Antibody variants against a histidine kinase helical face

The site posed a mixed chemical problem: exposed leucines and phenylalanines lay on helices among acidic and basic side chains, so a binder had to cover greasy patches while accommodating charges of both signs. The target was a signal transduction histidine kinase dimerisation/phosphoacceptor domain-containing protein from an Acidobacteriota bacterium, possibly just one domain of it.

Target sequence: MLQPTSKGMSVDEPTDFRRLFHDLRNHLGVILSNAELLKDRAEKAGDEKVRSRAVQIEEGVFKALATANEIRSNLKTPE

Starting antibody Fv: VH: EVQLVQSGAEVKKPGESLKISCKGSGYRFEYYYIGWVRQMPGKGLEWMGLINPIESDTEYSPSFQGQVTISADKSITTAYLQWSSLKASDTAMYYCARLLGVYNIGADSWGQGTLVTVSS VL: DIVMTQTPLSSPVTLGQPASISCRSSQSLVDSYGIIALSWLQQRPGQPPRLLIYEASDQLSGVPDRFSGSGAGTDFTLKISRVEAEDVGVYYCMQGLQQPVTFGGGTKVEIK

This is the structural model for those sequences.
Amino acid sequence: MLQPTSKGMSVDEPTDFRRLFHDLRNHLGVILSNAELLKDRAEKAGDEKVRSRAVQIEEGVFKALATANEIRSNLKTPE
Amino acid sequence: EVQLVQSGAEVKKPGESLKISCKGSGYRFEYYYIGWVRQMPGKGLEWMGLINPIESDTEYSPSFQGQVTISADKSITTAYLQWSSLKASDTAMYYCARLLGVYNIGADSWGQGTLVTVSS
Amino acid sequence: DIVMTQTPLSSPVTLGQPASISCRSSQSLVDSYGIIALSWLQQRPGQPPRLLIYEASDQLSGVPDRFSGSGAGTDFTLKISRVEAEDVGVYYCMQGLQQPVTFGGGTKVEIK
């Protein structure tokens, strides 16, 4: 009897991780949106190097989101 | 090319339900908020609310809270606006828009609009 | 809610002449990063809105150079240096600082 059963526990732990993953996705969403605007600006200026950098930033964001989703998946217990 | 394609015009009677759609393409749909805007005939733009497609997390303008349901299905890159019981005052053009900076930079891509006409 | 007040309601303009549209917010639109959460939309007759200007003064690509935005804090201006026939429509300011997002009442630009 060292700890309560999972039946009697609050769901605070899943809620806390859900909020943190939500915040992380929003932070990455801001970065993604700024990369879109850099691409737009680079297109207007004809600056292929800046456009290419912005594309690389977008790809980094997509990879970060995929990793975050994988971590979230591993924190859930199917059993 | 970023595109938002909305479902076609609707002619309805008061009390009927309706679900209109907004399908995104040419970008990673799940990573951008989608907003919904109403424009009553001859009037300006009114903000209805937004959704984060990944979380299905919604936020409504107070005027529309409880009046409509915003939803999304990221697997088919589609956002929805839904009424359980239409009123004549719901007659309007409805737009979806992709939002940047979560929402504070602006709406850089817009759907073509869905005209909803509610009359007896 | 942040109230957006737009003037004039209607702006009849001779072709080739300038137009100036004012937007005032009930509070500062500067966010914690110093970014101005103000954009301008154009709605041509029978068309959806179109983003012209974001962050008060930054022109989206594909928008003609005759469109410019200025302002800070609570007072913002959209200028069309030389109005063309295709510029006829309604222009809206839009704040994205906080929910709910709010719009100005619109300014109709028309050729006289």
């Amino acid at each position: 009897m060292l700890q309560p059963t999972s039946k009697g526990m609050s769901v605070d732990e899943p809620t806390d991780f859900r909020r943190l993953f939500h915040d992380l996705r929003n932070h990455l969403g801001v970065i993604l949106s700024n990369a879109e605007l850099l691409k737009d600006r680079a297109e207007k200026a004809g600056d292929e190097k800046v456009r290419s950098r912005a594309v690389q930033i977008e790809e980094g964001v997509f990879k970060a989101l995929a990793t975050a989703n994988e971590i979230r998946s591993n924190l859930k217990t199917p059993e | 090319e970023v595109q938002l394609v909305q479902s076609g015009a609707e002619v309805k009677k008061p009390g009927e339900s309706l679900k209109i759609s907004c399908k995104g393409s040419g970008y990673r749909f799940e990573y951008y908020y989608i907003g919904w805007v109403r424009q009553m005939p001859g009037k300006g733009l009114e903000w209805m609310g937004l959704i984060n497609p990944i979380e299905s997390d919604t936020e409504y303008s107070p005027s529309f809270q409880g009046q409509v349901t915003i939803s999304a299905d990221k697997s088919i890159t589609t956002a929805y606006l839904q009424w359980s019981s239409l009123k004549a005052s719901d007659t309007a053009m409805y737009y979806c828009a992709r939002l940047l900076g979560v929402y504070n930079i602006g709406a850089d891509s817009w759907g073509q609009g869905t005209l909803v006409t509610v009359s007896s | 809610d942040i109230v957006m007040t737009q003037t004039p309601l209607s702006s009849p303009v001779t072709l080739g002449q300038p137009a100036s549209i004012s937007c005032r917010s009930s509070q500062s639109l500067v966010d914690s990063y110093g970014i101005i959460a103000l954009s301008w939309l154009q709605q041509r007759p029978g068309q959806p809105p179109r983003l012209l200007i974001y962050e008060a003064s930054d022109q989206l690509s594909g928008v003609p150079d005759r469109f410019s935005g200025s302002g800070a804090g609570t007072d913002f201006t959209l200028k069309i240096s030389r109005v063309e026939a295709e510029d006829v429509g309604v222009y809206y300011c839009m704040q994205g600082l906080q929910q709910p997002v709010t719009f100005g009442g619109g300014t109709k630009v028309e050729i006289k």

All structures and binding effects here came from computation, not experiment. H: and L: mark the binder's heavy and light chains, each numbered sequentially, and target residues carry no prefix.

In the starting model, CDR-H1 lay against L32, E36, F62 and L65, and CDR-H2 faced R25 and R72. CDR-H3 reached N26, S33 and L37, while CDR-L2 met D40, R41 and K44. Each step was made from, and compared with, the parent sequence, meaning the best design up to that point.

Step 1. Note on H:L100->N + L:S61->P: predicted binding went down. H:L100 in CDR-H3 had rested against S33 and L37, and L:S61 in CDR-L2 had hydrogen-bonded to D40 and touched K44. Asparagine is polar and proline lacks a hydrogen-bond donor, so either swap could have hurt, but the variant could not be placed reliably.

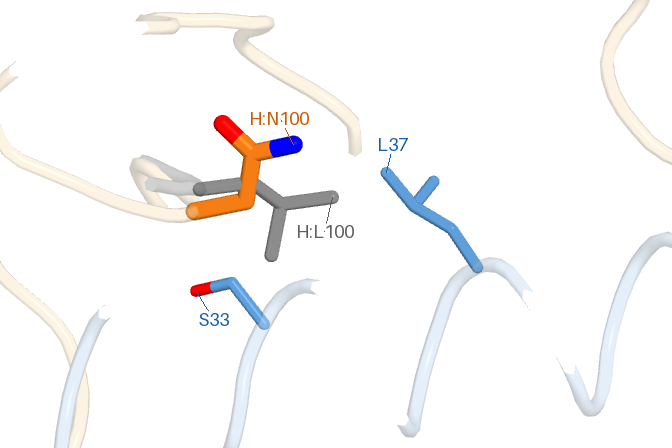
H:L100->N laid onto the parent pose near S33 and L37, with the old side chain gray, the new one orange and target residues blue. In every panel, a dashed line is a polar contact in that particular model; the description keeps to bonds found in a majority of the models.

Step 2. Predicted affinity class for H:L100->A: compromised. No dependable pose emerged. Alanine is nonpolar but short, which suggested that the position needed leucine's reach toward L37.

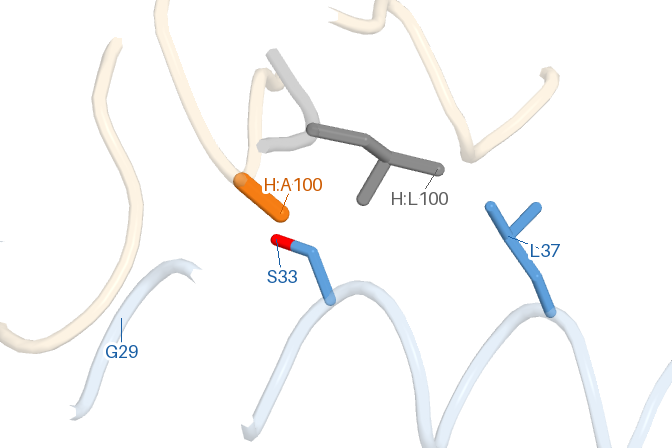
H:L100->A laid onto the parent pose near G29, S33 and L37.

Step 3. After H:R28->V + H:E55->D, the computed affinity was lower. H:R28 in CDR-H1 had leaned on F62, and H:E55 in CDR-H2 had formed salt bridges with R25 and R72. Both replacements were shorter and may have missed these partners, though the pose was uncertain and neither swap was isolated.

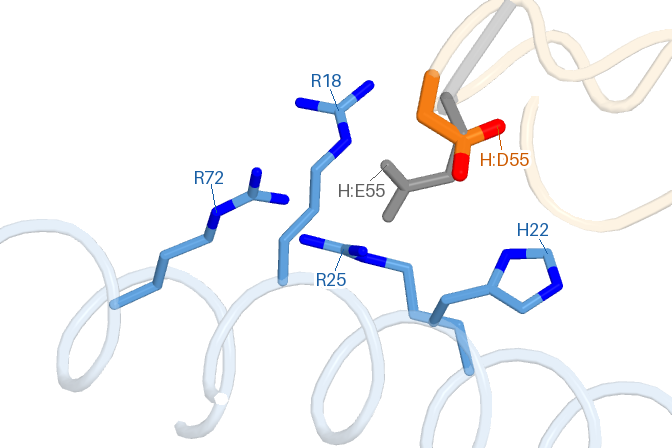
H:E55->D laid onto the parent pose near H22, R25 and R72.

Step 4 was H:E55->L. Relative to the parent sequence, predicted affinity was lowered. The model settled on no trustworthy arrangement, but leucine cannot form salt bridges with R25 or R72, a plausible cost in this parent.

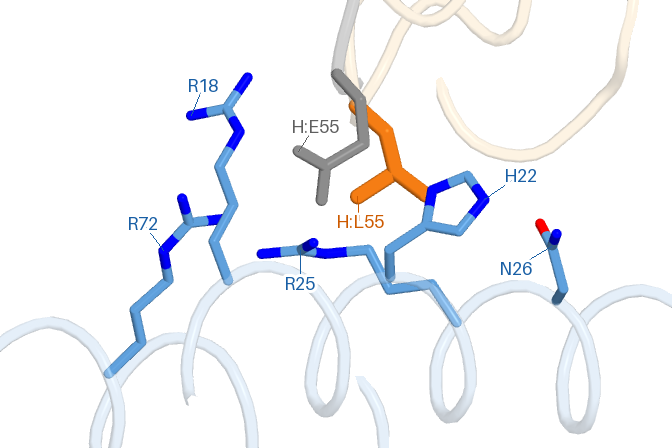
H:E55->L laid onto the parent pose near H22, R25 and R72.

Step 5. Note on H:Y32->D: modelled binding went down. This CDR-H1 tyrosine had covered L32 and E36 and hydrogen-bonded to the latter. Aspartate would remove the ring and bring a negative charge near E36, although no reliable structure was available to check that explanation.

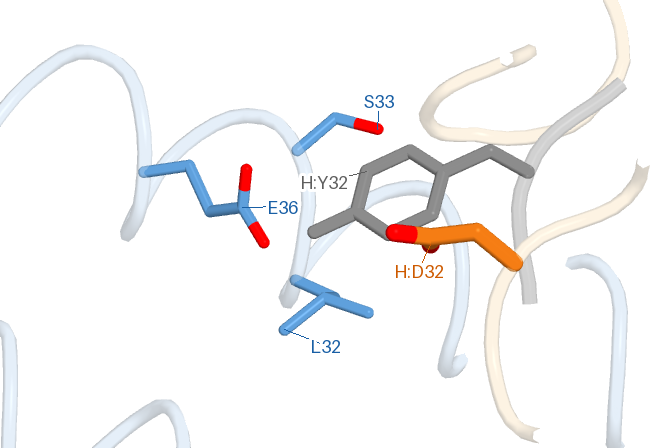
H:Y32->D with L32, S33 and E36.

Step 6. Predicted affinity class for H:N52->D + L:L60->R: improved. H:N52 in CDR-H2 had lacked a steady partner, whereas the aspartate formed a salt bridge with R25, which H:E55 gave up. In CDR-L2, arginine turned a leucine's simple contact with D40 into a salt bridge. Both swaps matched a target charge, so neither could take sole credit. Both entered the parent sequence.

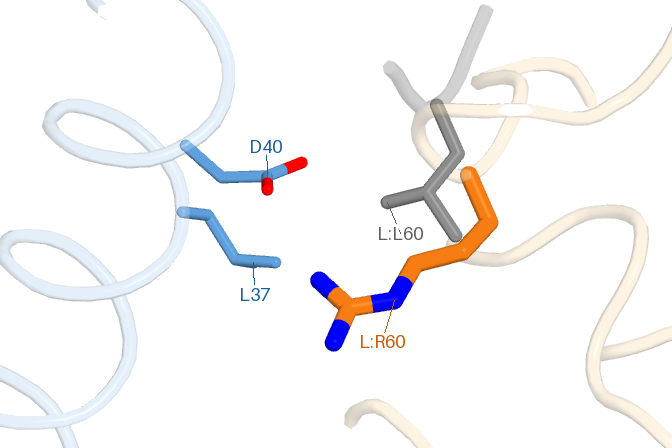
L:L60->R with L37 and D40.

Step 7. After H:Y31->W + H:G101->N, the expected affinity was lower. In CDR-H1, tryptophan kept the tyrosine's packing against F62 and L65 but lost its backbone hydrogen bond to R25. In CDR-H3, asparagine touched G29 and replaced glycine's backbone bond to S33 with one of its own. The pair alone did not show which swap was responsible.

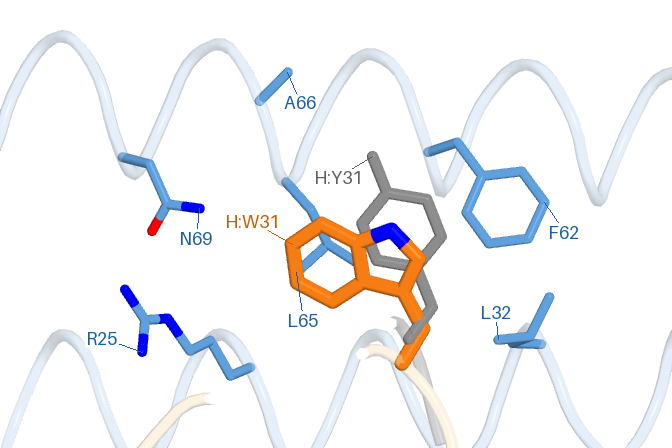
H:Y31->W with R25, F62 and L65.

Step 8 was H:Y31->W alone. Against the parent sequence, computed affinity was lowered. The F62 and L65 contacts again survived while the backbone bond to R25 disappeared. The salt bridge from H:R98 to E36 also went, although L:Y54 gained a hydrogen bond to D40. The larger ring may have shifted how the loops sat.

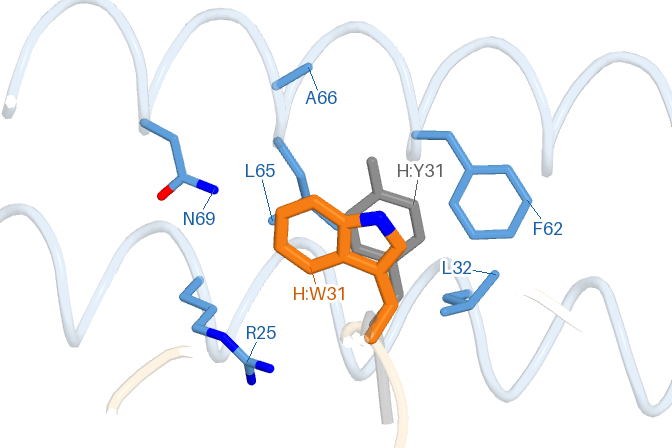
H:Y31->W with R25, L32, F62 and L65.

Step 9. Note on H:G106->I: predicted binding went up sharply. This CDR-H3 glycine had made no lasting contact, and isoleucine reached L37. H:V102 also gained contact with G29, and the framework residue L:Y54 packed and hydrogen-bonded against D40. Covering the exposed leucine with a branched hydrocarbon probably helped outweigh the loss of the H:R28 salt bridge to E59 and the H:Y33 hydrogen bond to N26. The swap was carried forward.

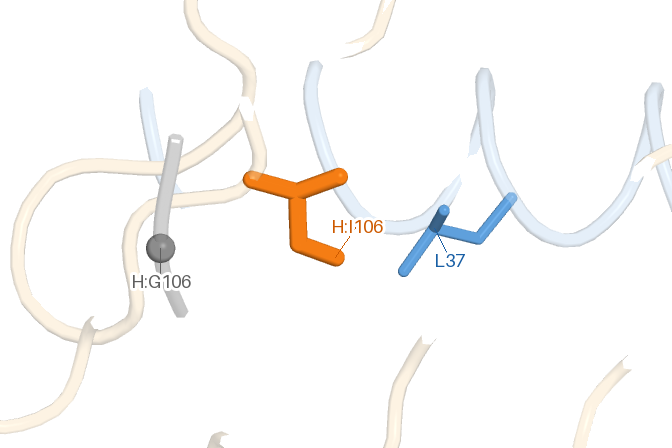
H:G106->I with L37.

Step 10. Modelled affinity class for H:I54->L: improved. The CDR-H2 isoleucine had only grazed F21, R25, L65 and R72. Leucine settled against N69, with a backbone hydrogen bond to R72. Next door, H:E55 traded its R72 salt bridge for a hydrogen bond to H22 and packing against R25. Moving the side-chain branch away from the backbone may have let the loop sit better. H:L54 joined the parent sequence.

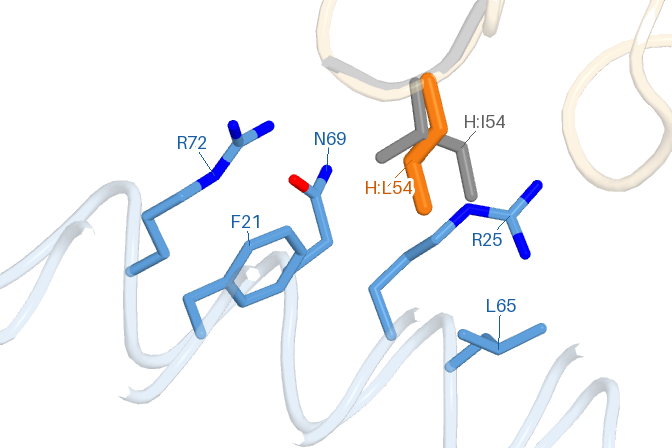
H:I54->L with F21, R25, L65, N69 and R72.

Step 11. After H:L54->F, the predicted affinity was about the same. Phenylalanine kept N69 and added F21, R25 and L65, but lost the backbone bond to R72. H:E55 returned to R72 at the expense of its H22 bond and R25 packing. Gains and losses apparently cancelled, and leucine stayed.

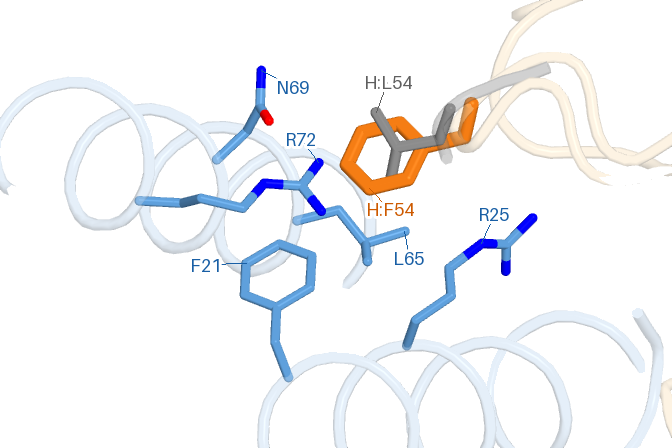
H:L54->F with F21, R25, L65, N69 and R72.

Step 12 was H:Y31->E. Relative to the parent sequence, expected affinity was lowered. Glutamate preserved the backbone bond to R25 and the contacts with F62 and L65, and even added L32. That put a charge in a hydrophobic patch, probably at a cost in shedding water. H:Y32 also came off F62, H:Y33 off R25 and H:L54 off N69.

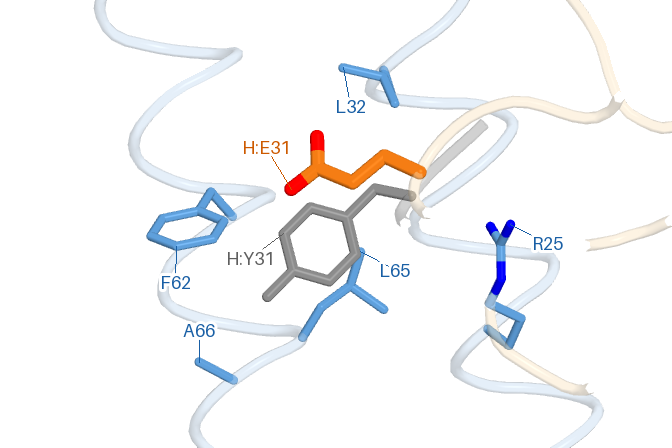
H:Y31->E with R25, L32, F62 and L65.

Step 13. Note on H:Y31->W + H:E55->F: computed binding went down steeply. Tryptophan retained the tyrosine's contacts and added A66, while H:Y32 lost F62. H:F55 lay against R25 and R72, giving up glutamate's contact with F21 and its bond to H22. Either the added bulk or the loss of an acid beside the arginines could have contributed.

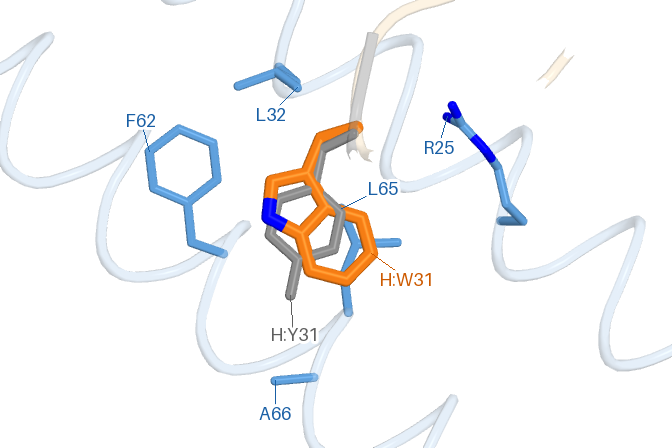
H:Y31->W with R25, F62, L65 and A66.

Step 14. Predicted affinity class for H:D52->Y + L:Q59->L: essentially unaltered. H:Y52 still touched R25 without the salt bridge, but H:E55 took over that pairing and H:Y33 added a hydrogen bond to the same arginine. In CDR-L2, glutamine's packing and hydrogen bond with K44 gave way to a backbone bond. The substitute contacts may have offset the losses. Neither swap was kept.

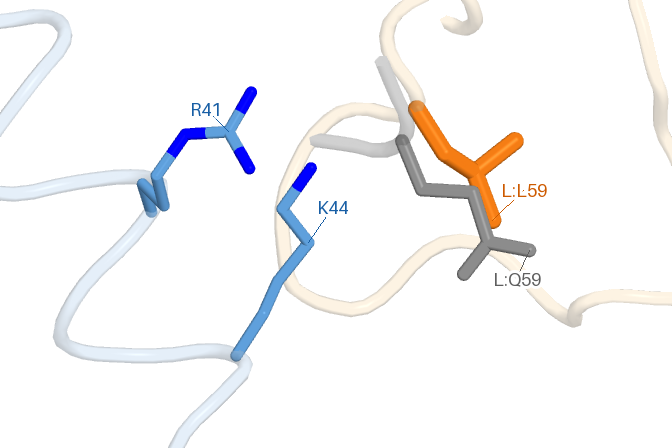
L:Q59->L with R41 and K44.

Step 15. After H:Y31->L + H:E55->D, the modelled affinity was lower. Leucine held the tyrosine's contacts and added L32, although H:Y32, H:Y33 and H:L54 each lost packing. Aspartate made no stable contact where glutamate had spanned F21, H22 and R25. Insufficient reach would agree with step 3, but this swap was never tested alone.

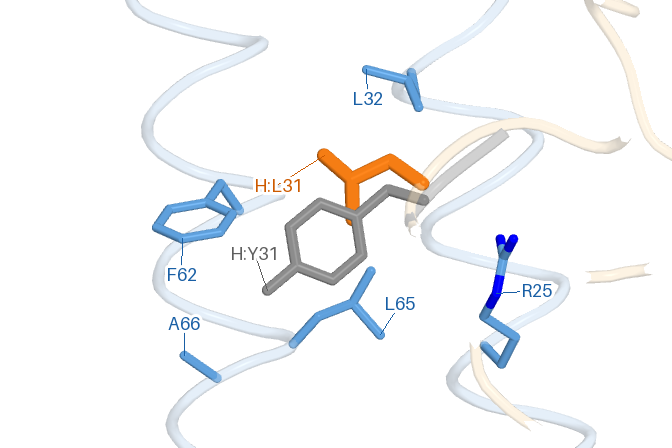
H:Y31->L with R25, L32, F62 and L65.

Step 16 was H:L54->F + H:E55->M. Against the parent sequence, predicted affinity was neither clearly raised nor lowered. Phenylalanine again exchanged the R72 backbone bond for broader packing. Methionine lost the hydrogen bond to H22 but still lay along F21, H22 and R25. With H:D52 available to pair with R25, a long, flexible side chain seemed sufficient even without a charge. The parent sequence stood.

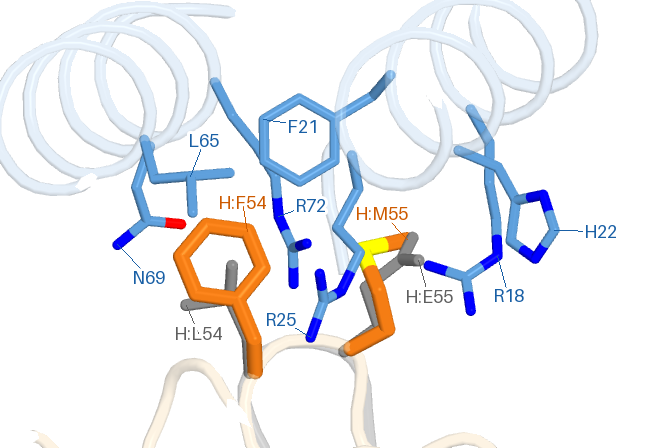
H:L54->F + H:E55->M with F21, H22, R25, L65, N69 and R72.

Step 17. Note on H:Y31->W, now in the parent carrying H:L54 and H:I106: predicted binding went down steeply. Tryptophan touched A66 as well as F62 and L65, but lost the backbone bond to R25. H:Y33 left R25, H:L54 left N69 and H:E55 left F21 while regaining its R72 salt bridge. The bulky ring probably unsettled its neighbours, and this swap alone could have accounted for the large drop in step 13.

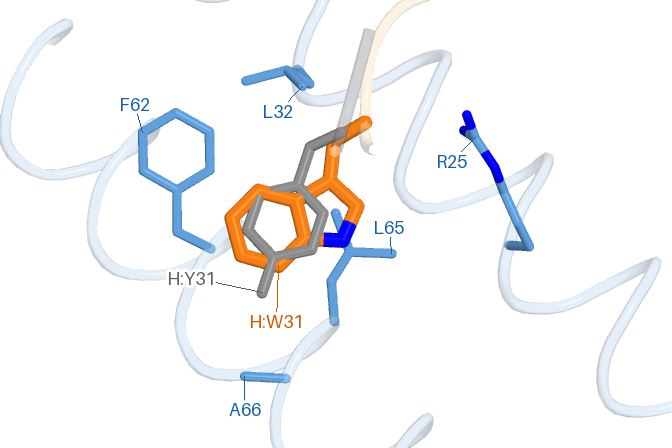
H:Y31->W with R25, L32, F62, L65 and A66.

The best design was the parent sequence from step 10, carrying H:N52->D + H:I54->L + H:G106->I + L:L60->R. It was predicted to bind far better than the start, and its interface was modelled with confidence.

Final sequence: VH: EVQLVQSGAEVKKPGESLKISCKGSGYRFEYYYIGWVRQMPGKGLEWMGLIDPLESDTEYSPSFQGQVTISADKSITTAYLQWSSLKASDTAMYYCARLLGVYNIIADSWGQGTLVTVSS VL: DIVMTQTPLSSPVTLGQPASISCRSSQSLVDSYGIIALSWLQQRPGQPPRLLIYEASDQRSGVPDRFSGSGAGTDFTLKISRVEAEDVGVYYCMQGLQQPVTFGGGTKVEIK

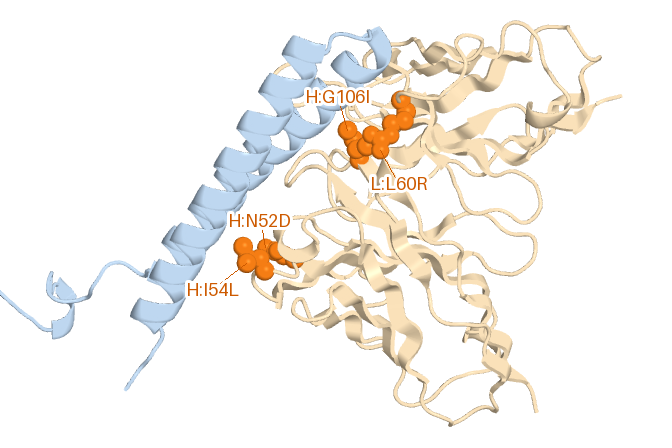
The whole final complex, with the target pale blue, the binder pale orange and the side chains that differ from the start as orange spheres.

Overall, the predictions favored substantial aliphatic side chains around L37: leucine at H:100 and isoleucine at H:106, which gave the largest gain. On the L32, F62 and L65 patch they favored tyrosines at H:31 and H:32, the latter also bonding to E36. Opposite charges were favored as a pair of swaps, H:D52 facing R25 and L:R60 facing D40, although the H:52 acid appeared replaceable when H:E55 took over its salt bridge. Leucine or phenylalanine suited H:54, and H:55 did best with a long, flexible side chain, either glutamate or, alongside H:D52 and H:F54, methionine.

The predictions argued against a small side chain at H:100, an acid at H:31 or H:32, shorter branched residues at H:55 and, most strongly, tryptophan at H:31. Touching more of the target brought no predicted benefit when the side chain was a poor match for its patch in size or charge.